Designing a minibinder against a Mesorhizobium amino acid racemase

The site on this amino acid racemase, from an unclassified Mesorhizobium, posed a mixed chemical problem. A strand offered backbone groups that needed hydrogen-bond partners, while the neighboring helices presented nonpolar side chains interspersed with charged ones. All structures and binding effects described here were computed, and would need experiments to confirm them.

Target sequence: MEAARGLEAAGAHGLVICTNTMHKLADDVQAAVSIPLIHIADATAHAVVEAGVKRPALLATRFTMEQDFYKGRLADKYGLQPVVPNQAGRDMVHRVIYDELCQGVVEDRSKAAYIAEVGRMRRDEKVDSVIMGCTEITMLIGQGDFDIPVFDTTRIHAEAAIEFALS

Starting 82-residue binder: RRFLRVTIRRDDDPERFRRRLVDLLVPIFKTFNRNGDDDDVDSNLLRLVKPKDDDDDGDVTLGPVVNDDVYDRVLPLFRAAQ

The two are predicted to dock like this:
């Protein structure tokens, strides 16, 4: 929190947490300063609402899919219904990220597995969109793979930060 | 811990300027997610400073707080944007 207060004292108009997982401390950062924190889940929620969808599939690292800092904020603050895969789906999504995508490896069978898992979530969980909650997932899937909205959280977050800076 | 201060000069085309800034931030966020310290939020902060209304240049100032590993990776991205 010391750096957050230092940036405010140095004349910052807003703050961004540059990493997904450190948003677990977003409330502590915001409490330490009076300037706004441009939160990745807030930016994503605005994009979801603007697209007219409510029940996004959340694909991310295991930490992000299983902890409440991201999906809980979407639900509690915005009334959305984010859905994570079941445990087998979460294990698959997470392992593809760490064992393949973080190594620069993009496999067609892993792409097919992600598309199939979203298909299952559409049928069984009634998801209406997809959140790509990890930067590496964009190497594997994109909007062209689905006929429902797909949200690139990294780009959405960056766009929200720049919209703030230019407003 | 290091602190970058970078001022990005405004473009004649407002939409092109916005896209340049977004295209700068996306790889910076990716770099932090690969190399950031998961135990230290202070090393993962970016400051935003708005252009002033009376600033003829209308420049945007960005200021990440970085450690040594992240510093070497993000500095070239900021230099290319200037």
């Amino acid at each position: 929190m010391e750096a957050a207060r230092g940036l405010e004292a140095a004349g910052a108009h807003g703050l961004v947490i540059c990493t997904n997982t450190m948003h677990k401390l977003a409330d502590d950062v915001q409490a330490a300063v009076s300037i706004p924190l441009i939160h990745i889940a807030d930016a994503t929620a605005h994009a979801v609402v603007e697209a007219g969808v409510k029940r996004p599939a959340l694909l991310a690292t295991r930490f992000t899919m299983e902890q409440d800092f991201y999906k809980g904020r979407l639900a509690d603050k915005y009334g959305l219904q984010p859905v994570v895969p079941n445990q087998a789906g979460r294990d698959m999504v997470h392992r593809v990220i760490y064992d393949e995508l973080c190594q620069g490896v993009v496999e067609d069978r892993s792409k097919a597995a992600y598309i199939a898992e979203v298909g299952r979530m559409r049928r069984d969980e009634k998801v209406d969109s997809v959140i790509m909650g990890c930067t590496e997932i964009t190497m594997l899937i994109g909007q062209g793979d689905f006929d429902i909205p797909v949200f690139d959280t990294t780009r959405i977050h960056a766009e929200a930060a720049i919209e703030f800076a230019l407003s | 811990r290091r602190f970058l201060r970078v001022t990005i000069r405004r473009d004649d085309d407002p939409e092109r300027f916005r896209r340049r800034l977004v295209d700068l931030l996306v790889p910076i966020f990716k770099t932090f997610n690969r190399n950031g310290d998961d135990d230290d939020v202070d090393s993962n902060l970016l400051r935003l400073v708005k252009p002033k209304d009376d600033d003829d240049d209308g420049d945007v100032t960005l200021g990440p707080v970085v450690n040594d590993d992240v510093y070497d990776r993000v500095l070239p991205l900021f230099r290319a944007a200037q």

The binder paired its second strand with the target strand and laid its first helix against the target's C-terminal helix. Each variant was compared with the parent sequence, the best design at that point. Residues belong to the binder unless assigned to the target.

The variant p.Phe32His/p.Asn33Gln/p.Arg47Met changed Phe32, against target Cys18; Asn33, hydrogen-bonded to the backbone of target Cys18 and Asn20; and Arg47, against target Leu7 and Ala12. After these mutations, the binder was predicted to hold on more loosely than its parent. His32 and Met47 kept the packing, but Gln33 lost the backbone bonds, perhaps because its amide reached too far.

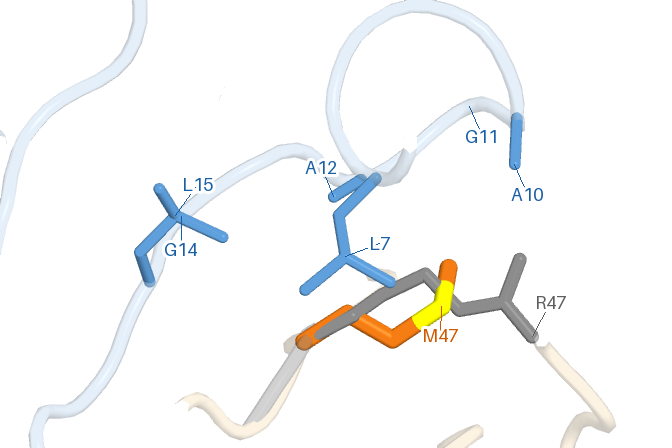
The p.Arg47Met site, with the old side chain gray, the new one orange, and target residues including Leu7 and Ala12 blue. Here and below, any dashes link polar atoms that lie close in one sampled model; the text counts only contacts that most of the models share.

In p.Leu21Arg/p.Lys30Arg/p.Lys50Ser, Leu21 had touched target Ile162 and Leu166, Lys30 target Thr135, and Lys50 target His13, Phe164, Ala165 and Ser167. Modeling suggested much looser binding. No reliable placement emerged, though a charge at the nonpolar Leu21 site was a plausible contributor.

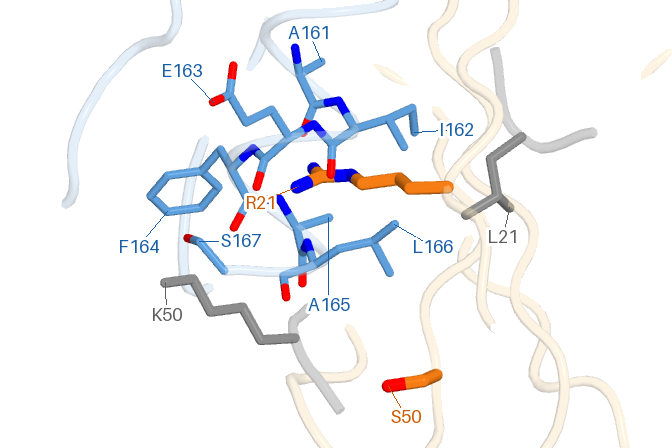
Mutations p.Lys50Ser and p.Leu21Arg, overlaid on the parent's pose beside target Ala161 through Ser167.

The mutation p.Arg1Gln replaced a residue that only grazed target Ala3. Predicted binding was greatly diminished. Gln1 made no persistent contact, and the contacts did not explain so large a loss.

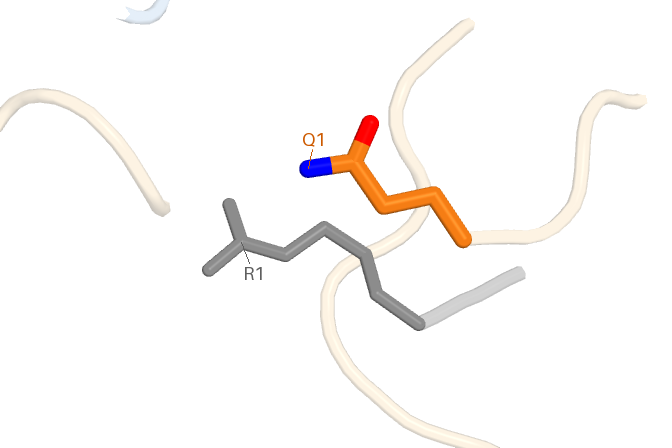
The p.Arg1Gln site, with the old binder overlaid on the new pose and no target residue close enough to draw.

The variant p.Asp40Leu/p.Asp42Pro/p.Leu45Lys altered Asp40, which brushed target Met22; Asp42, bonded to the backbone of target Met1 through Ala3; and Leu45, nestled among target Ala3, Ala4, Leu7 and Ile17. Afterward, the predicted hold was far looser. The binder had no dependable pose, possibly because proline could not replace the carboxylate's bonds and lysine brought charge into a nonpolar pocket.

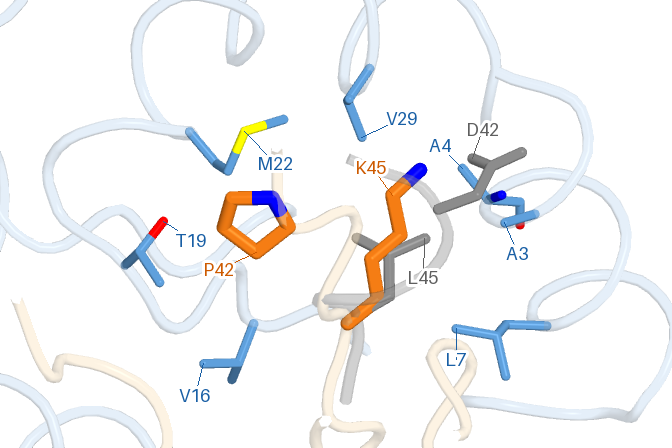
Mutations p.Leu45Lys and p.Asp42Pro with target Ala3, Ala4 and Leu7.

With p.Leu45Tyr, only the leucine in that pocket changed. The modeled complex suggested much weaker binding. Tyr45 kept leucine's partners and reached target Val29, but Val41 lost that residue and Asn44 lost its bond to target Thr19. The larger ring probably crowded the adjoining binder loop.

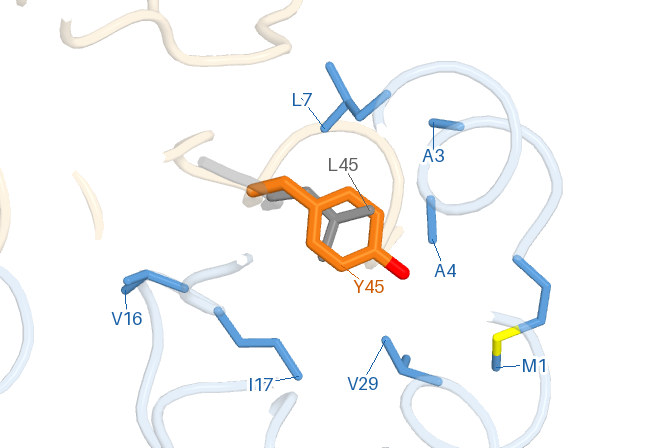
The p.Leu45Tyr site among target Ala3, Ala4, Leu7, Ile17 and Val29.

The variant p.Asn44His/p.Arg47Met/p.Leu48Ile changed Asn44, bonded to target Cys18 and Thr19; Arg47, against target Leu7 and Ala12; and Leu48, against target Gly14, Val16, Ala161 and Phe164. Predicted binding was enhanced, and this became the parent sequence. His44 and Met47 retained their predecessors' contacts, Ile48 traded packing against target Gly14 for Ala165, and the strand pairing survived. Isoleucine's preference for strands and an uncharged methionine beside target Leu7 may have helped, but no mutation was tested alone.

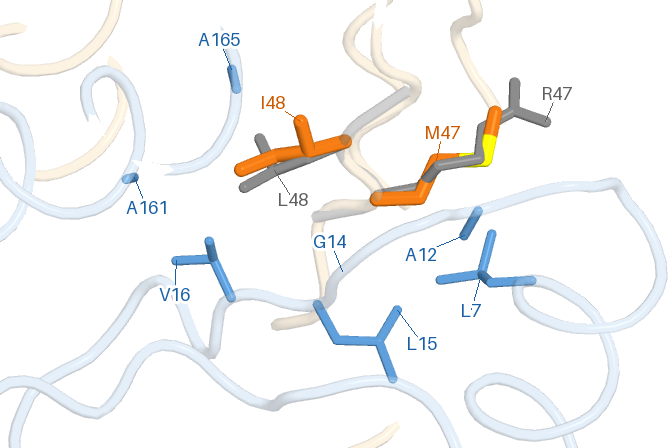
Mutations p.Leu48Ile and p.Arg47Met with target Leu7, Ala12, Val16, Ala161 and Ala165.

In p.Phe17Tyr/p.Phe32His/p.Val49Asn, the phenylalanines had rested on target Leu166 and Cys18, respectively, while Val49 skimmed target Gly11 through His13. After these changes, the binder was predicted to hold on far more loosely. Both new rings kept those partners and Asn49 bonded to the target backbone, but His44 lost its bond to target Thr19. The added bonds may not have repaid the cost of removing water from more polar groups.

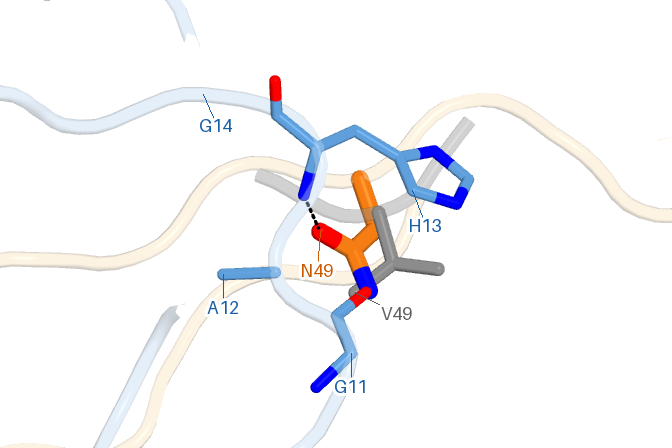
The p.Val49Asn site beside target Gly11 through Gly14.

The mutation p.Asp38Pro replaced a loop residue that now only brushed target Met22. The model suggested tighter binding, and the mutation joined the parent sequence. Pro38 remained peripheral, while Leu45 gained target Val29 and lost target Leu7, and Val41 shed some packing. Proline may have stiffened the loop in a useful shape, since its own contacts offered no explanation.

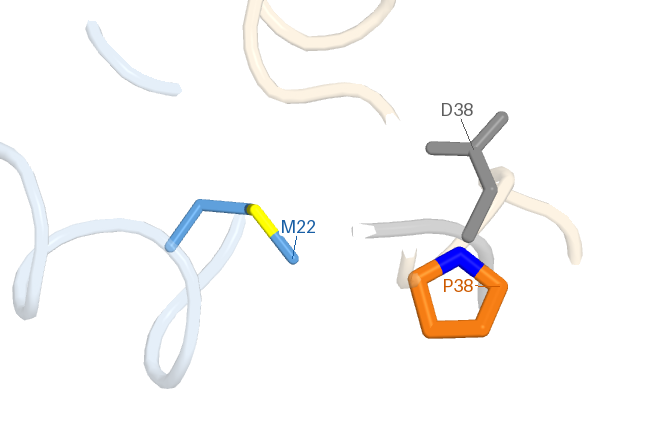
The p.Asp38Pro site near target Met22.

The variant p.Arg5Phe/p.Phe29Arg/p.Pro38Trp replaced that proline along with Arg5, bonded to the backbone of target Ala10, and Phe29, seated among target Val16, Cys18, Thr154, His157 and Ala158. Computed binding fell sharply. Phe5 made no stable contact, and Arg29 bonded to target His157 but lost target Val16 and Ala158. Exchanging a well-packed ring for a charge probably outweighed the new packing by Trp38.

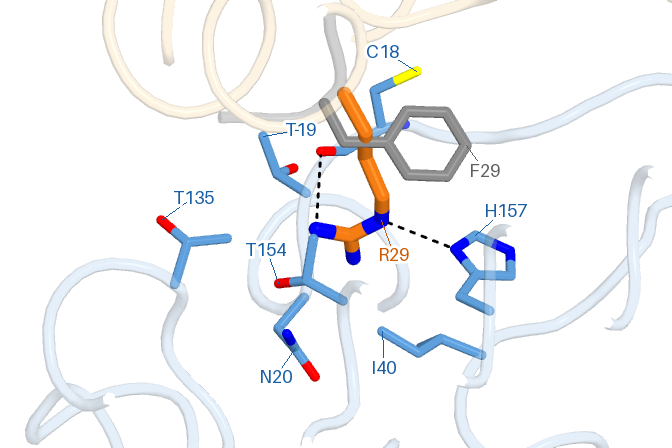
The p.Phe29Arg site with target Cys18, Thr154 and His157.

In p.Arg34Phe/p.Val49Thr/p.Val60Tyr, Arg34 had grazed target Cys102 and Glu136, Val49 had skimmed target Gly11 through His13, and Val60 had rested on target Ala165. Afterward, the predicted grip was much looser. Phe34 settled against target Thr135 and Glu136, Thr49 stayed marginal, and Tyr60 scarcely reached target Ala165. Asn33 lost its bonds to the target backbone, suggesting that the added bulk disturbed the fit.

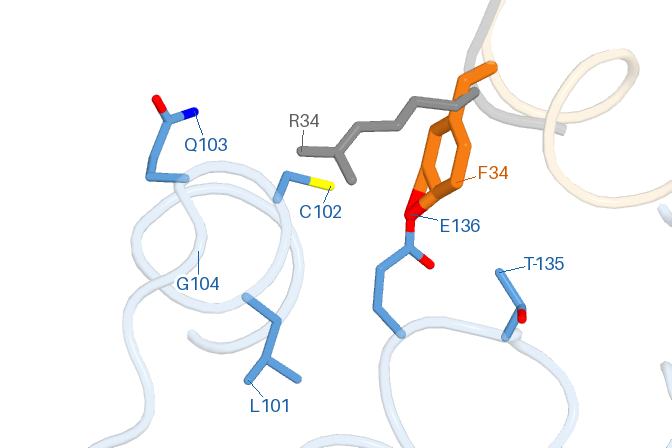
The p.Arg34Phe site near target Cys102, Thr135 and Glu136.

On its own, p.Phe32His changed the ring lying against target Cys18. The modeled complex indicated much looser binding. His32 kept that contact, but Asn33 lost its bonds to the backbone of target Cys18 and Asn20. A smaller, more polar ring apparently supported this region poorly, and may also have hurt the earlier variants carrying it.

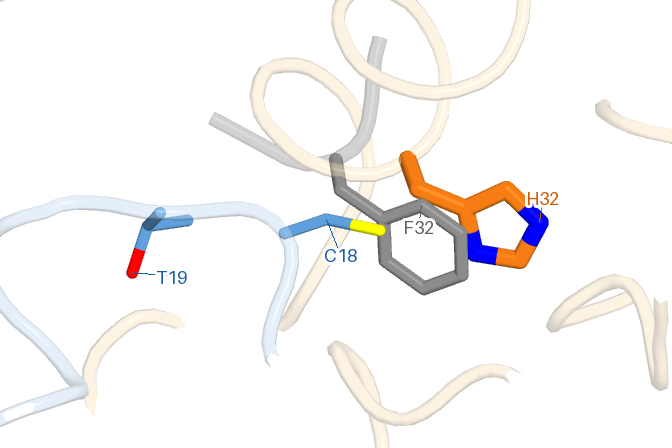
The p.Phe32His site beside target Cys18 and Thr19.

The variant p.Phe17Leu/p.Asp23Asn/p.Leu45Arg altered Phe17, on target Leu166; Asp23, salt-bridged to target Arg155; and Leu45, among target Ala3, Ala4, Ile17 and Val29. Predicted binding was diminished. Leu17 kept its partner, Asn23 reduced the salt bridge to a hydrogen bond, and Arg45 exchanged the pocket for target Leu15. Either of the latter changes could have contributed.

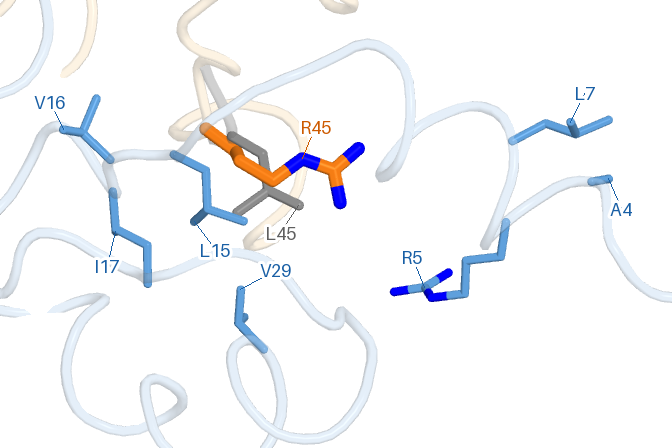
The p.Leu45Arg site with target Ala4, Leu15, Ile17 and Val29.

The mutation p.Asp42Glu lengthened the acid bonded to the backbone of target Met1 through Ala3. After it, the binder was predicted to hold on about as tightly as the parent sequence, which was retained. Glu42 bonded to the backbone of target Glu2 through Ala4, so either carboxylate seemed able to cap the start of that helix.

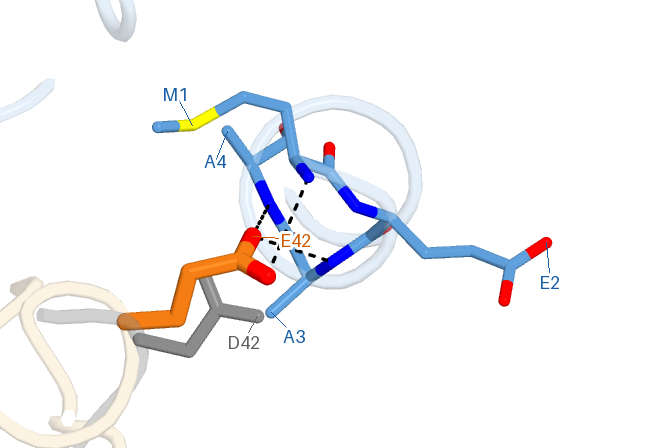
The p.Asp42Glu site beside target Met1 through Ala4.

With p.Leu25Tyr, a ring replaced the leucine against target Ala158 and Ile162. The model suggested far weaker binding. Tyr25 kept only target Ile162, Phe29 lost target Thr154, and Asn33 lost its bond to target Asn20. Tyrosine was probably too bulky for the space between the helices.

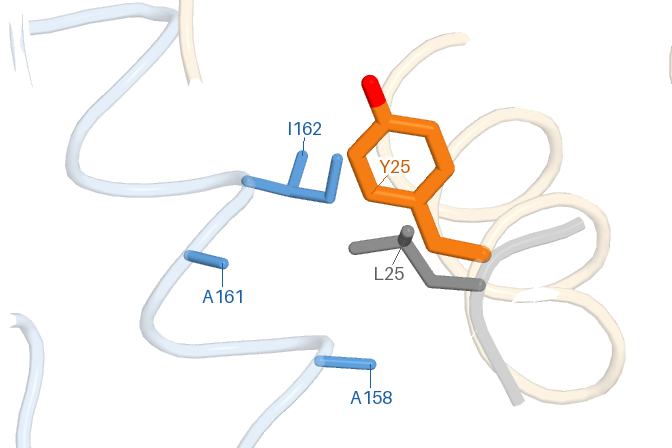
The p.Leu25Tyr site with target Ala158, Ala161 and Ile162.

In p.Leu21Trp/p.Met47Arg/p.Ile48Val, Leu21 had touched target Ile162 and Leu166, Met47 target Leu7 and Ala12, and Ile48 target Val16, Ala161, Phe164 and Ala165. Computed binding was greatly diminished. Arg47 kept the same partners, but Trp21 lost target Leu166 and Val48 lost target Val16 and Ala161. Tryptophan may have been too large and valine too short, although their effects were not separated.

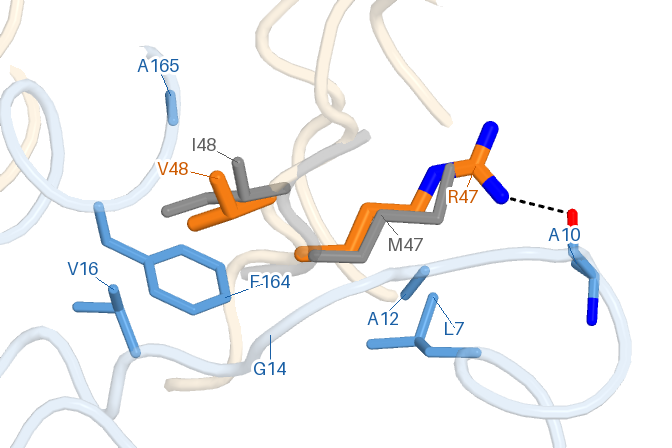
Mutations p.Ile48Val and p.Met47Arg with target Leu7, Ala12, Val16, Phe164 and Ala165.

The variant p.Leu21Lys/p.Asp42Arg/p.Leu46Asp changed the same Leu21, the helix-capping Asp42, and Leu46, which lay against target Val16 and Cys18. Afterward, the predicted hold was far looser. No trustworthy pose was found, plausibly because charges entered nonpolar sites while the cap's charge was reversed.

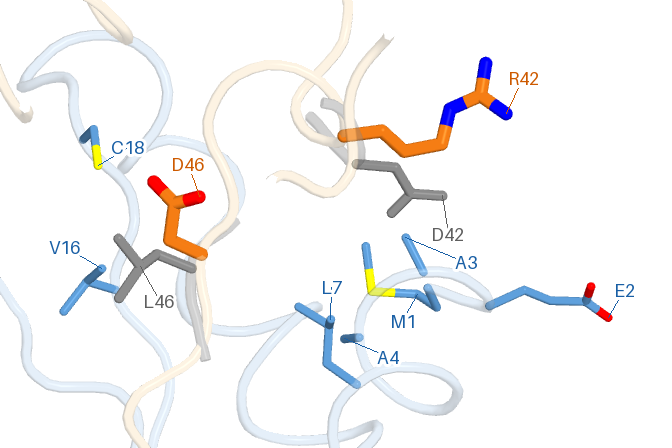
Mutations p.Leu46Asp and p.Asp42Arg with target Met1 through Ala4, Val16 and Cys18.

The best design carried p.Asp38Pro/p.Asn44His/p.Arg47Met/p.Leu48Ile. It had a confidently modeled interface and was predicted to bind far better than the starting binder.

Final sequence: RRFLRVTIRRDDDPERFRRRLVDLLVPIFKTFNRNGDPDDVDSHLLMIVKPKDDDDDGDVTLGPVVNDDVYDRVLPLFRAAQ

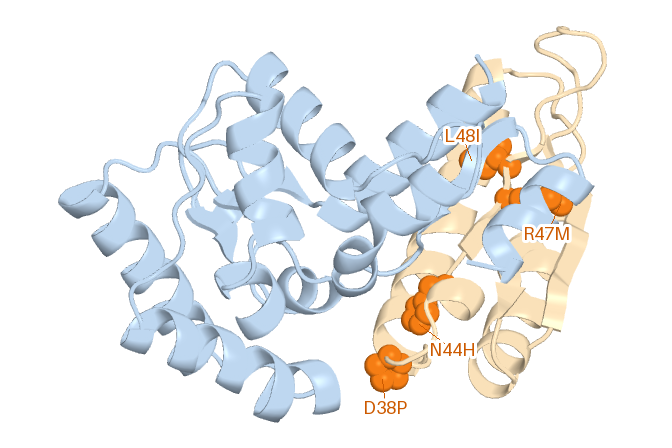
The final complex, with the target pale blue, the binder pale orange, and side chains that differ from the start as orange spheres.

Overall, the predictions favored a binder strand paired with the target backbone through positions 44, 46 and 48, backed by closely fitting nonpolar side chains. That meant leucine at 45 and 46, with His44, Met47 and Ile48 favored as a set, and proline at 38 in the preceding loop. On the helix, they favored leucine at 21 and 25 against target Ile162, and phenylalanine at 29 and 32 around target Cys18. The favored polar anchors were Asn33 at the target backbone, Asp23 opposite target Arg155, and either acid at 42, although the evidence for 21, 23, 29, 33 and 46 came only from combined mutations. The models disfavored charges in the nonpolar patches, tyrosine at 25 or 45, histidine at 32 and, for unclear reasons, glutamine at 1.